Biochemist: The target is archaeal eL30, a protein of the large ribosomal subunit: MDFEKAIEDAVQTGEVKIGSNETIETLENETAELVITANNCPIEIDQQITQLAIEKEIKVIELNTSNYELGALCGRPHSVAALSIVDPGKSRILGVQEITGEINE

The starting nanobody is: EVQLVESGGGLVKPGGSLRLSCAASGFTLGTYSSFWFRQAPGKEREFVSAIRPGGPLHYADSVKGRFTISRDNAKNSLYLQMNSLRAEDTAVYYCVTRLAVRGAGFVYWGQGTLVTVSS

The two are predicted to dock like this:
């Protein structure tokens, strides 16, 4: 699966909360199905996301892309350190997780 | 099968040192960010240290200068060298890594290893 394409599809057809604060909120209220982080997500945010994901049993995928590139995938003119998939829409982004439990790079 | 096994905890006097180990199997440790978290009795889990795939290291302010995180790719293991230990460092220490695996989460953590710092 082209994971970047799956993110774009979710942004276009689903419900995606974009940004660190929005992502943390979806973890706290347990609406997140999946969280995605850039490889340079600031540690203060990244450690909080990790702690919440453990507590709430929500999956986190770390991309090998910068926050600038992740912003571009979301159609945003600014950096995006993290985002949350609330509803994948037409995207198959959640299907790979359920089949194998592994994401190869 | 993915596993993380922590070891190296124990009882140590203030000012002493311990080296925690986390052996990973079923995946290549260096591909993902890895963390040490700890939980003291009656307290919430807190961040201790992190190492990213590219090598950047991060530390909580409370441990900076005393603790050193490292990774040995040949042994597929994560380490935490803890020096100048204090009573407030008493906690169960957890190795945490973020990877895509089946089950409830792509965040894995081990069973923990207890560190007790006491006179």
């Amino acid at each position: 699966m082209d994971f970047e394409k799956a993110i774009e599809d979710a942004v276009q057809t689903g419900e995606v909360k974009i940004g660190s604060n929005e992502t943390i909120e979806t973890l706290e209220n347990e609406t997140a199905e999946l969280v995605i982080t850039a490889n340079n997500c600031p540690i203060e945010i990244d450690q909080q996301i990790t702690q919440l994901a453990i507590e709430k049993e929500i999956k986190v995928i770390e991309l090998n892309t910068s926050n600038y590139e992740l912003g571009a995938l979301c159609g945003r003119p600014h950096s995006v350190a993290a985002l949350s998939i609330v509803d994948p829409g037409k995207s198959r982004i959640l299907g790979v997780q359920e089949i194998t439990g592994e994401i190869n790079e | 099968e993915v596993q993380l096994v922590e070891s190296g905890g124990g009882l140590v006097k203030p000012g002493g040192s311990l080296r925690l180990s986390c052996a990973a199997s079923g995946f290549t440790l260096g591909t993902y960010s890895s963390f040490w978290f700890r939980q003291a009795p009656g307290k919430e889990r807190e961040f201790v240290s992190a190492i990213r795939p590219g090598g950047p290291l991060h530390y909580a302010d409370s441990v900076k200068g005393r603790f050193t995180i490292s990774r040995d790719n040949a042994k597929n293991s994560l380490y935490l060298q803890m020096n100048s230990l204090r009573a407030e460092d008493t906690a169960v220490y957890y190795c945490v890594t973020r990877l895509a695996v089946r089950g409830a989460g792509f965040v894995y953590w081990g069973q923990g290893t207890l560190v007790t710092v006491s006179s």

Where does it sit?

Structural biologist: Across helices and a strand, with neighbouring loops. All structures and outcomes here are computed, not measured. Numbering is sequential along each chain. The binder's Arg52 and Arg98 form salt bridges with target Asp46, Arg98 also reaches target Glu62, and framework aromatics cover the helix running through target Ile43 and Ile54.

Biochemist: What does V96I/A104L in CDR3 do?

Structural biologist: It is predicted to be advantageous and carries forward. Ile96 contacts target Ile54, as valine did, while neither residue at 104 makes steady contact. The pose shifts, but the contacts don't explain the gain.

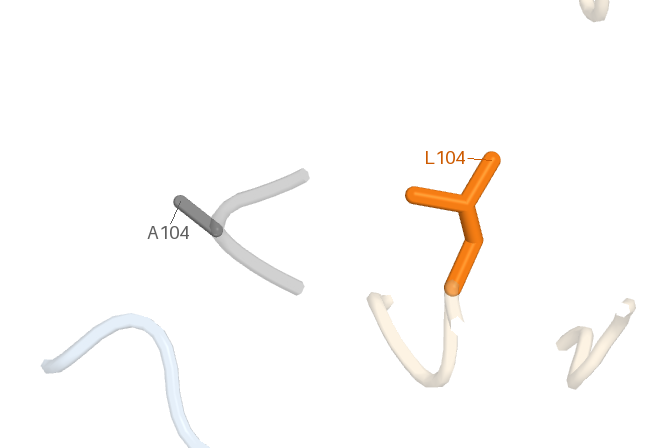
A104L, old side chain gray and new orange, with no target residue (otherwise blue) near enough to draw. Each close-up shows one of several predicted models, with close polar atoms joined by dashes; only those that persist from model to model count as bonds in the text.

Biochemist: And G105Y/T107 left as valine, or changed too, as G105Y/V107T in CDR3?

Structural biologist: G105Y/V107T is predicted to be advantageous, and both stay. Gly105's backbone hydrogen-bonded to target Val60; in a shifted pose, Tyr105's pairs with target Glu62, and it packs against Glu62 and Asn64 there. Thr107 trades valine's packing for hydrogen bonds to target Val60's backbone. Together they probably extend the strand pairing.

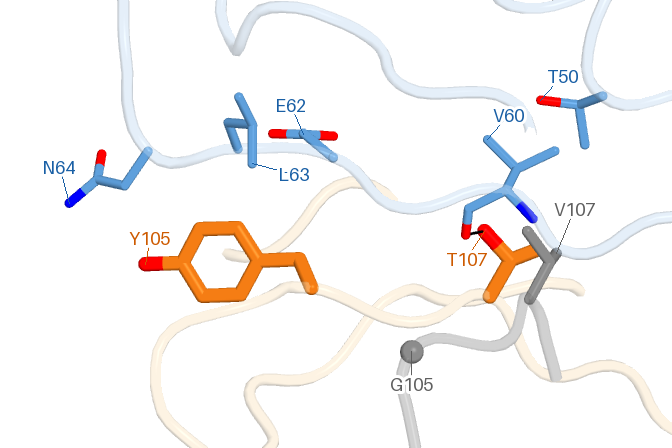
G105Y/V107T beside target Val60, Glu62 and Asn64.

Biochemist: What about H58L/T107F, involving CDR2?

Structural biologist: That is predicted to be severely damaging. Binder residue 58 moves from target Ile43 to Gln47. Phe107 contacts target Thr50, Ile54 and Val60 but loses threonine's hydrogen bonds, and the pose shifts. Extra packing apparently cannot compensate.

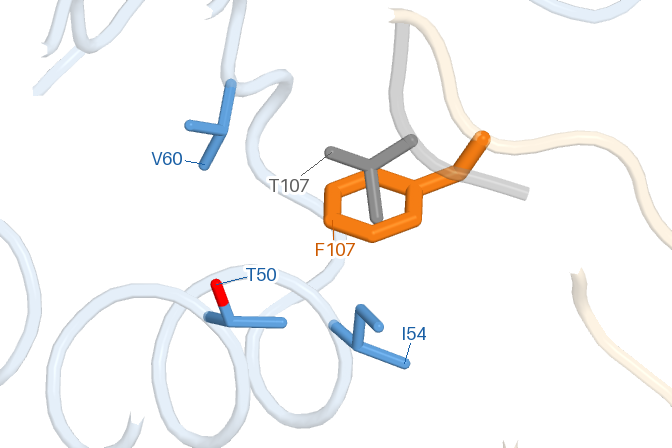
T107F beside target Thr50, Ile54 and Val60.

Biochemist: R52Y/L104W, in CDR2 and CDR3?

Structural biologist: It is predicted to be very damaging, leaving no reliable pose. In the best design so far, Arg52 engages target Asp46, Ile43 and the Cys41 backbone, while Leu104 now contacts target Phe3 and Ile61. Lost charge or added bulk could be responsible.

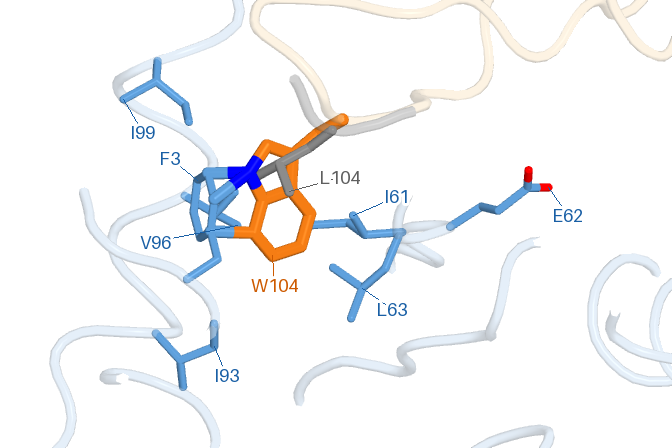
L104W near target Phe3, Ile61 and Leu63.

Biochemist: How does F35Q/Y105L, involving CDR1, fare?

Structural biologist: This candidate is predicted to be strongly damaging. Gln35, like phenylalanine, only grazes the helix. Leu105 keeps the backbone bond but loses target Asn64, and binder Arg52 loses its salt bridge and hydrogen bond, which may matter more.

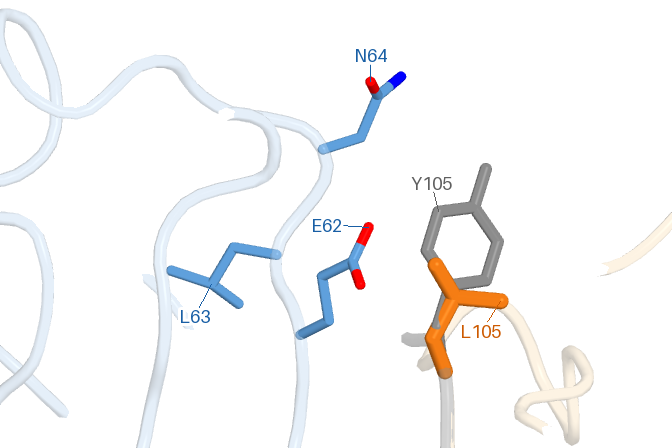
Y105L beside target Glu62, Leu63 and Asn64.

Biochemist: And H58V/Y105T?

Structural biologist: The pair is predicted to be highly damaging. Val58 keeps histidine's contact with target Ile43, but Thr105 loses the backbone bond to target Glu62. Its neighbours Leu104 and Thr107 also lose contacts, suggesting a loosened strand pairing.

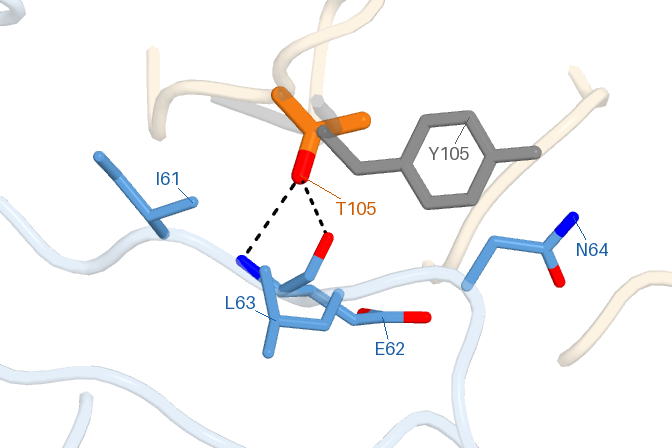
Y105T beside target Ile61, Glu62 and Asn64.

Biochemist: What happens with I96V/T107N?

Structural biologist: It is predicted to be severely damaging, and no trustworthy pose emerges. Ile96 lay against target Ile54, and Thr107 bonded to target Val60. Asparagine may fit the strand poorly, though neither mutation is isolated.

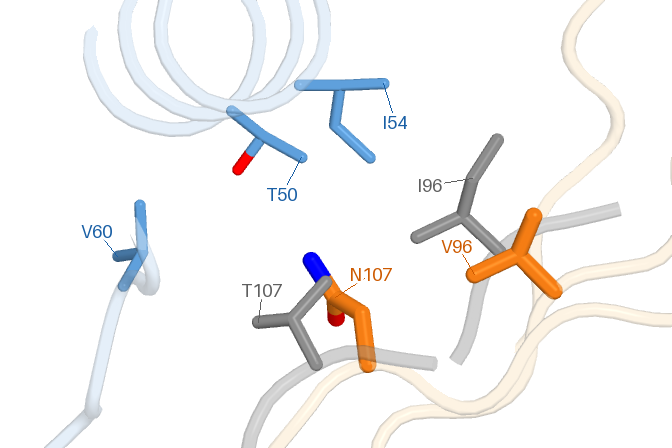
I96V/T107N near target Thr50, Ile54 and Val60.

Biochemist: R52H/R98K, at the CDR2 and CDR3 arginines?

Structural biologist: That too is predicted to be very damaging, with the binder's placement uncertain. Histidine is mostly neutral and lysine offers fewer hydrogen bonds than arginine, so they may serve target Asp46 and Glu62 less well.

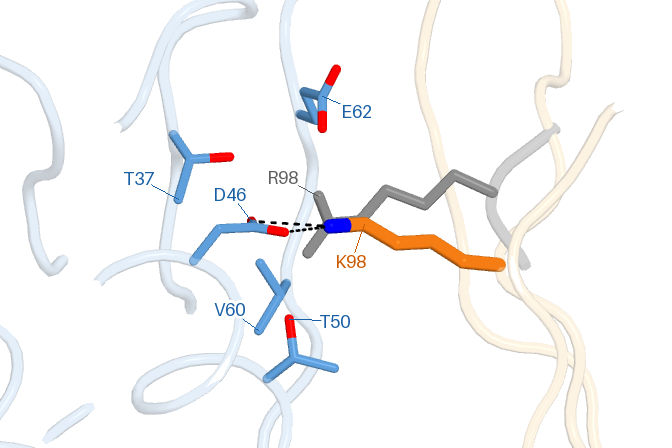
R98K near target Asp46, Thr50 and Glu62.

Biochemist: What about L99V/V101Y in CDR3?

Structural biologist: It is predicted to be advantageous and becomes the best design so far. Neither residue at binder position 99 makes steady contact. Tyr101 keeps valine's contact with target Ile99 and adds target Ile103, plausibly burying more hydrophobic surface. Binder Val2 also reaches that isoleucine, and Tyr105 gains target Leu63.

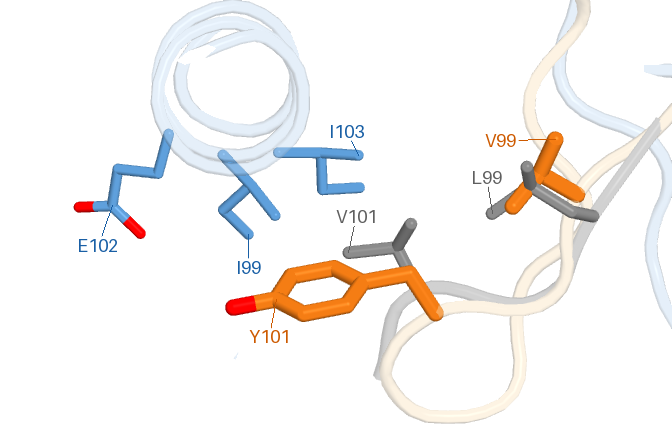
L99V/V101Y with target Ile99, Glu102 and Ile103.

Biochemist: And L104A/Y105A?

Structural biologist: The alanines are predicted to be damaging. Ala104 keeps target Phe3 but loses Ile61; Ala105 keeps its backbone bond but none of tyrosine's packing. Side chains seem to contribute beyond the strand pairing.

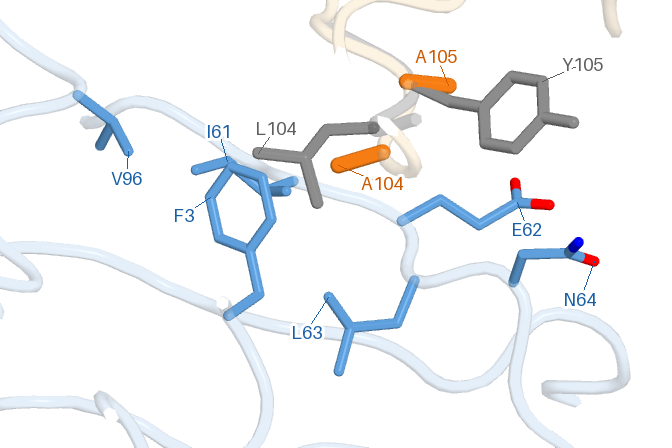
L104A/Y105A near target Phe3, Ile61 and Glu62.

Biochemist: How about R98Q/F106W in CDR3?

Structural biologist: It is predicted to be strongly damaging, without a dependable pose. Glutamine cannot form Arg98's salt bridges, and tryptophan may crowd Phe106's place against target Ile61, Val96 and Thr100.

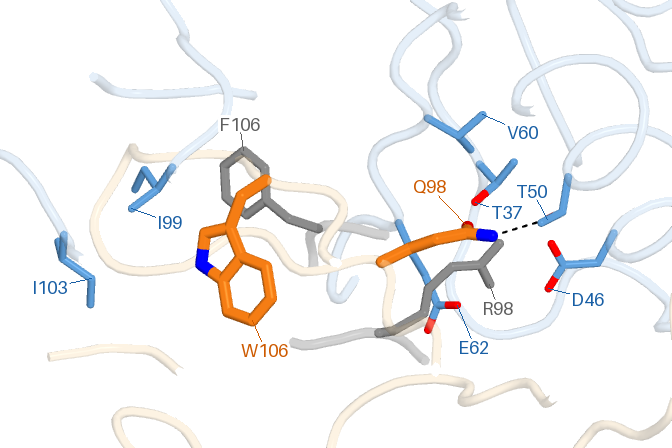
R98Q/F106W near target Asp46, Glu62, Ile99 and Ile103.

Biochemist: Y105L/Y108I, in the same loop?

Structural biologist: This is predicted to be tolerated, essentially neutral, and isn't kept. Leu105 retains its backbone bond and packing with target Glu62 but loses target Leu63 and Asn64. Ile108 only brushes target Ile103 and Asn104, where tyrosine packed. Neither ring appears essential, which casts suspicion on F35Q earlier, although the background differed.

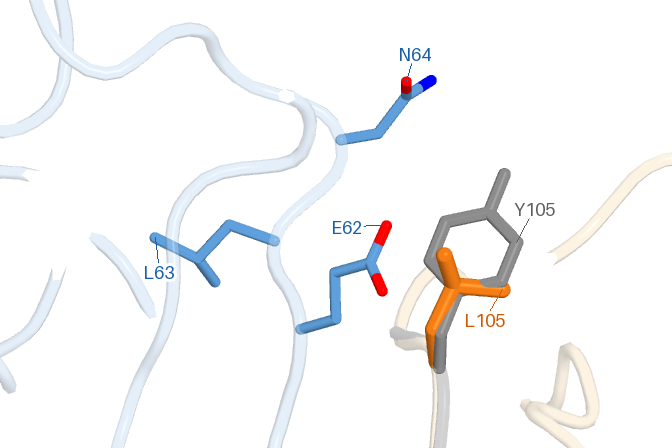
Y105L with target Glu62, Leu63 and Asn64.

Biochemist: What does H58S/F106V do?

Structural biologist: It is predicted to be highly damaging. Ser58 exchanges packing against target Ile43 for a hydrogen bond to target Gln47. Val106 keeps target Thr100 but loses target Ile61 and Val96. Either hydrophobic loss could explain it.

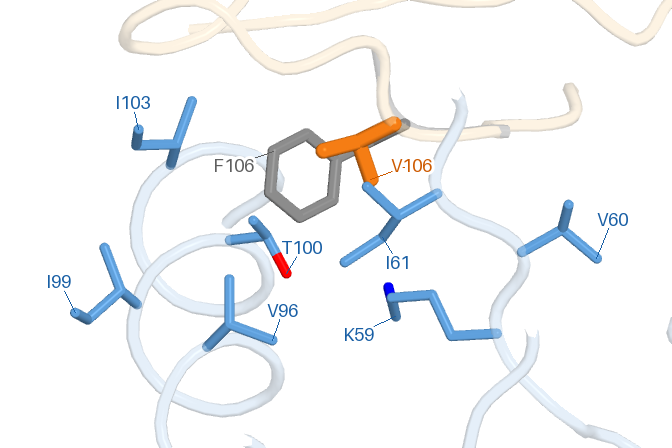
F106V near target Ile61, Val96 and Thr100.

Biochemist: And R98K/L104Y?

Structural biologist: That candidate is predicted to be very damaging. Lys98 keeps both salt bridges but loses the hydrogen bond to target Thr50. Tyr104 swaps target Ile61 for Leu63, while Tyr105 loses target Leu63 and Asn64. Preserving charge doesn't rescue this pair, even with a new salt bridge from binder Arg102 to target Glu105.

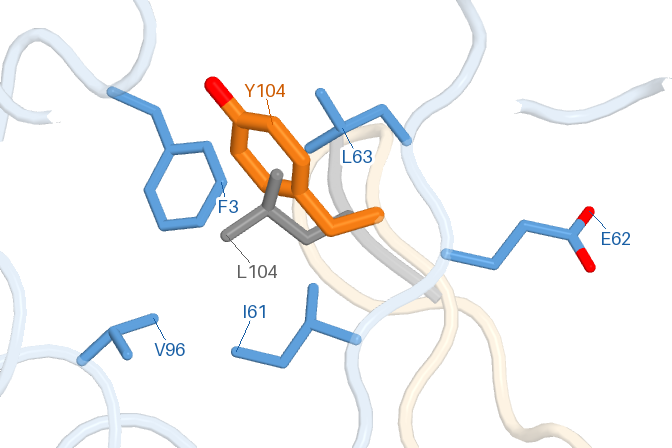
L104Y near target Phe3, Ile61 and Leu63.

Biochemist: What about L57I/I96V, in CDR2 and CDR3?

Structural biologist: It is predicted to be advantageous and is kept. Binder residue 57 has no steady contact either way, and Val96 meets target Ile54 as isoleucine did, so the contacts leave the gain unexplained. Valine's acceptability here points toward T107N as the earlier problem.

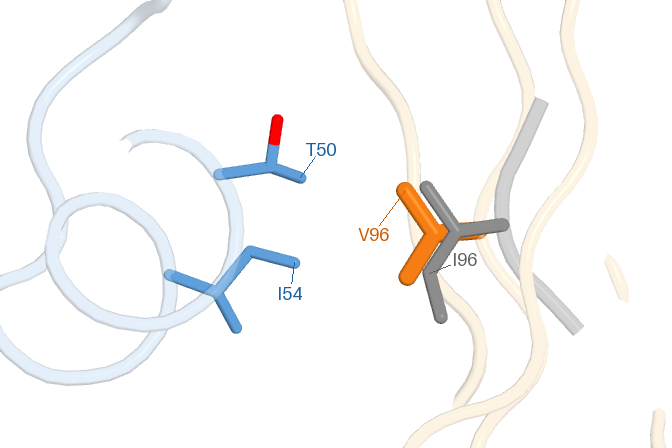
I96V beside target Thr50 and Ile54.

Biochemist: And G26N/Y105H, in CDR1 and CDR3?

Structural biologist: The pair is predicted to be damaging. Asn26 loses glycine's faint contact with target Asn104. His105 keeps target Glu62 but loses Leu63 and Asn64. The tolerated leucine lost those too, so that alone is no explanation.

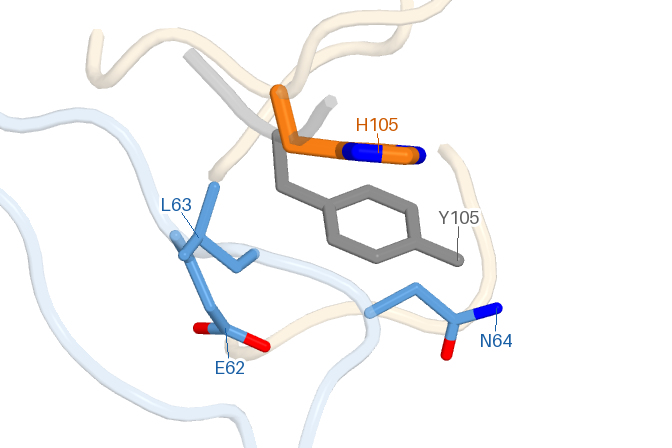
Y105H beside target Glu62, Leu63 and Asn64.

Biochemist: Which design is best overall?

Structural biologist: The one carrying L57I/L99V/V101Y/A104L/G105Y/V107T, with binder position 96 back to valine. It is predicted to be far better than the start, with a confidently modelled interface: EVQLVESGGGLVKPGGSLRLSCAASGFTLGTYSSFWFRQAPGKEREFVSAIRPGGPIHYADSVKGRFTISRDNAKNSLYLQMNSLRAEDTAVYYCVTRVAYRGLYFTYWGQGTLVTVSS

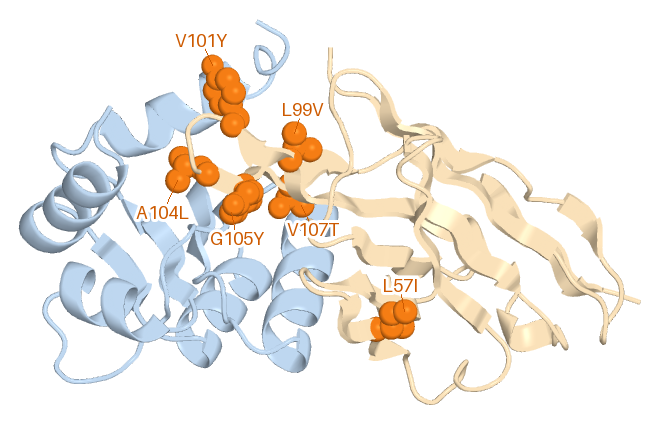
The final complex, target pale blue and binder pale orange, with side chains changed from the start as orange spheres.

Biochemist: So what does this target want from a binder?

Structural biologist: The predictions favor a CDR3 whose backbone at 105 and 107 pairs with target Glu62 and Val60, with threonine at 107 and tyrosine, or possibly leucine, at 105. They favor arginines at binder positions 52 and 98 for the acidic patch of target Asp46 and Glu62.

Around these, the binder's Tyr101, Leu104 and Phe106 cover hydrophobic surface including target Phe3, Ile61 and Ile103, while its Phe35, His58, Val96 and framework aromatics line the helix bearing target Ile43 and Ile54.

Because mutations came in pairs, individual preferences are inferred. Still, the predictions argue against replacing the binder's arginines, Phe35, His58 or Thr107, putting large aromatics at 104, resizing Phe106, or trimming 104 and 105 to small side chains.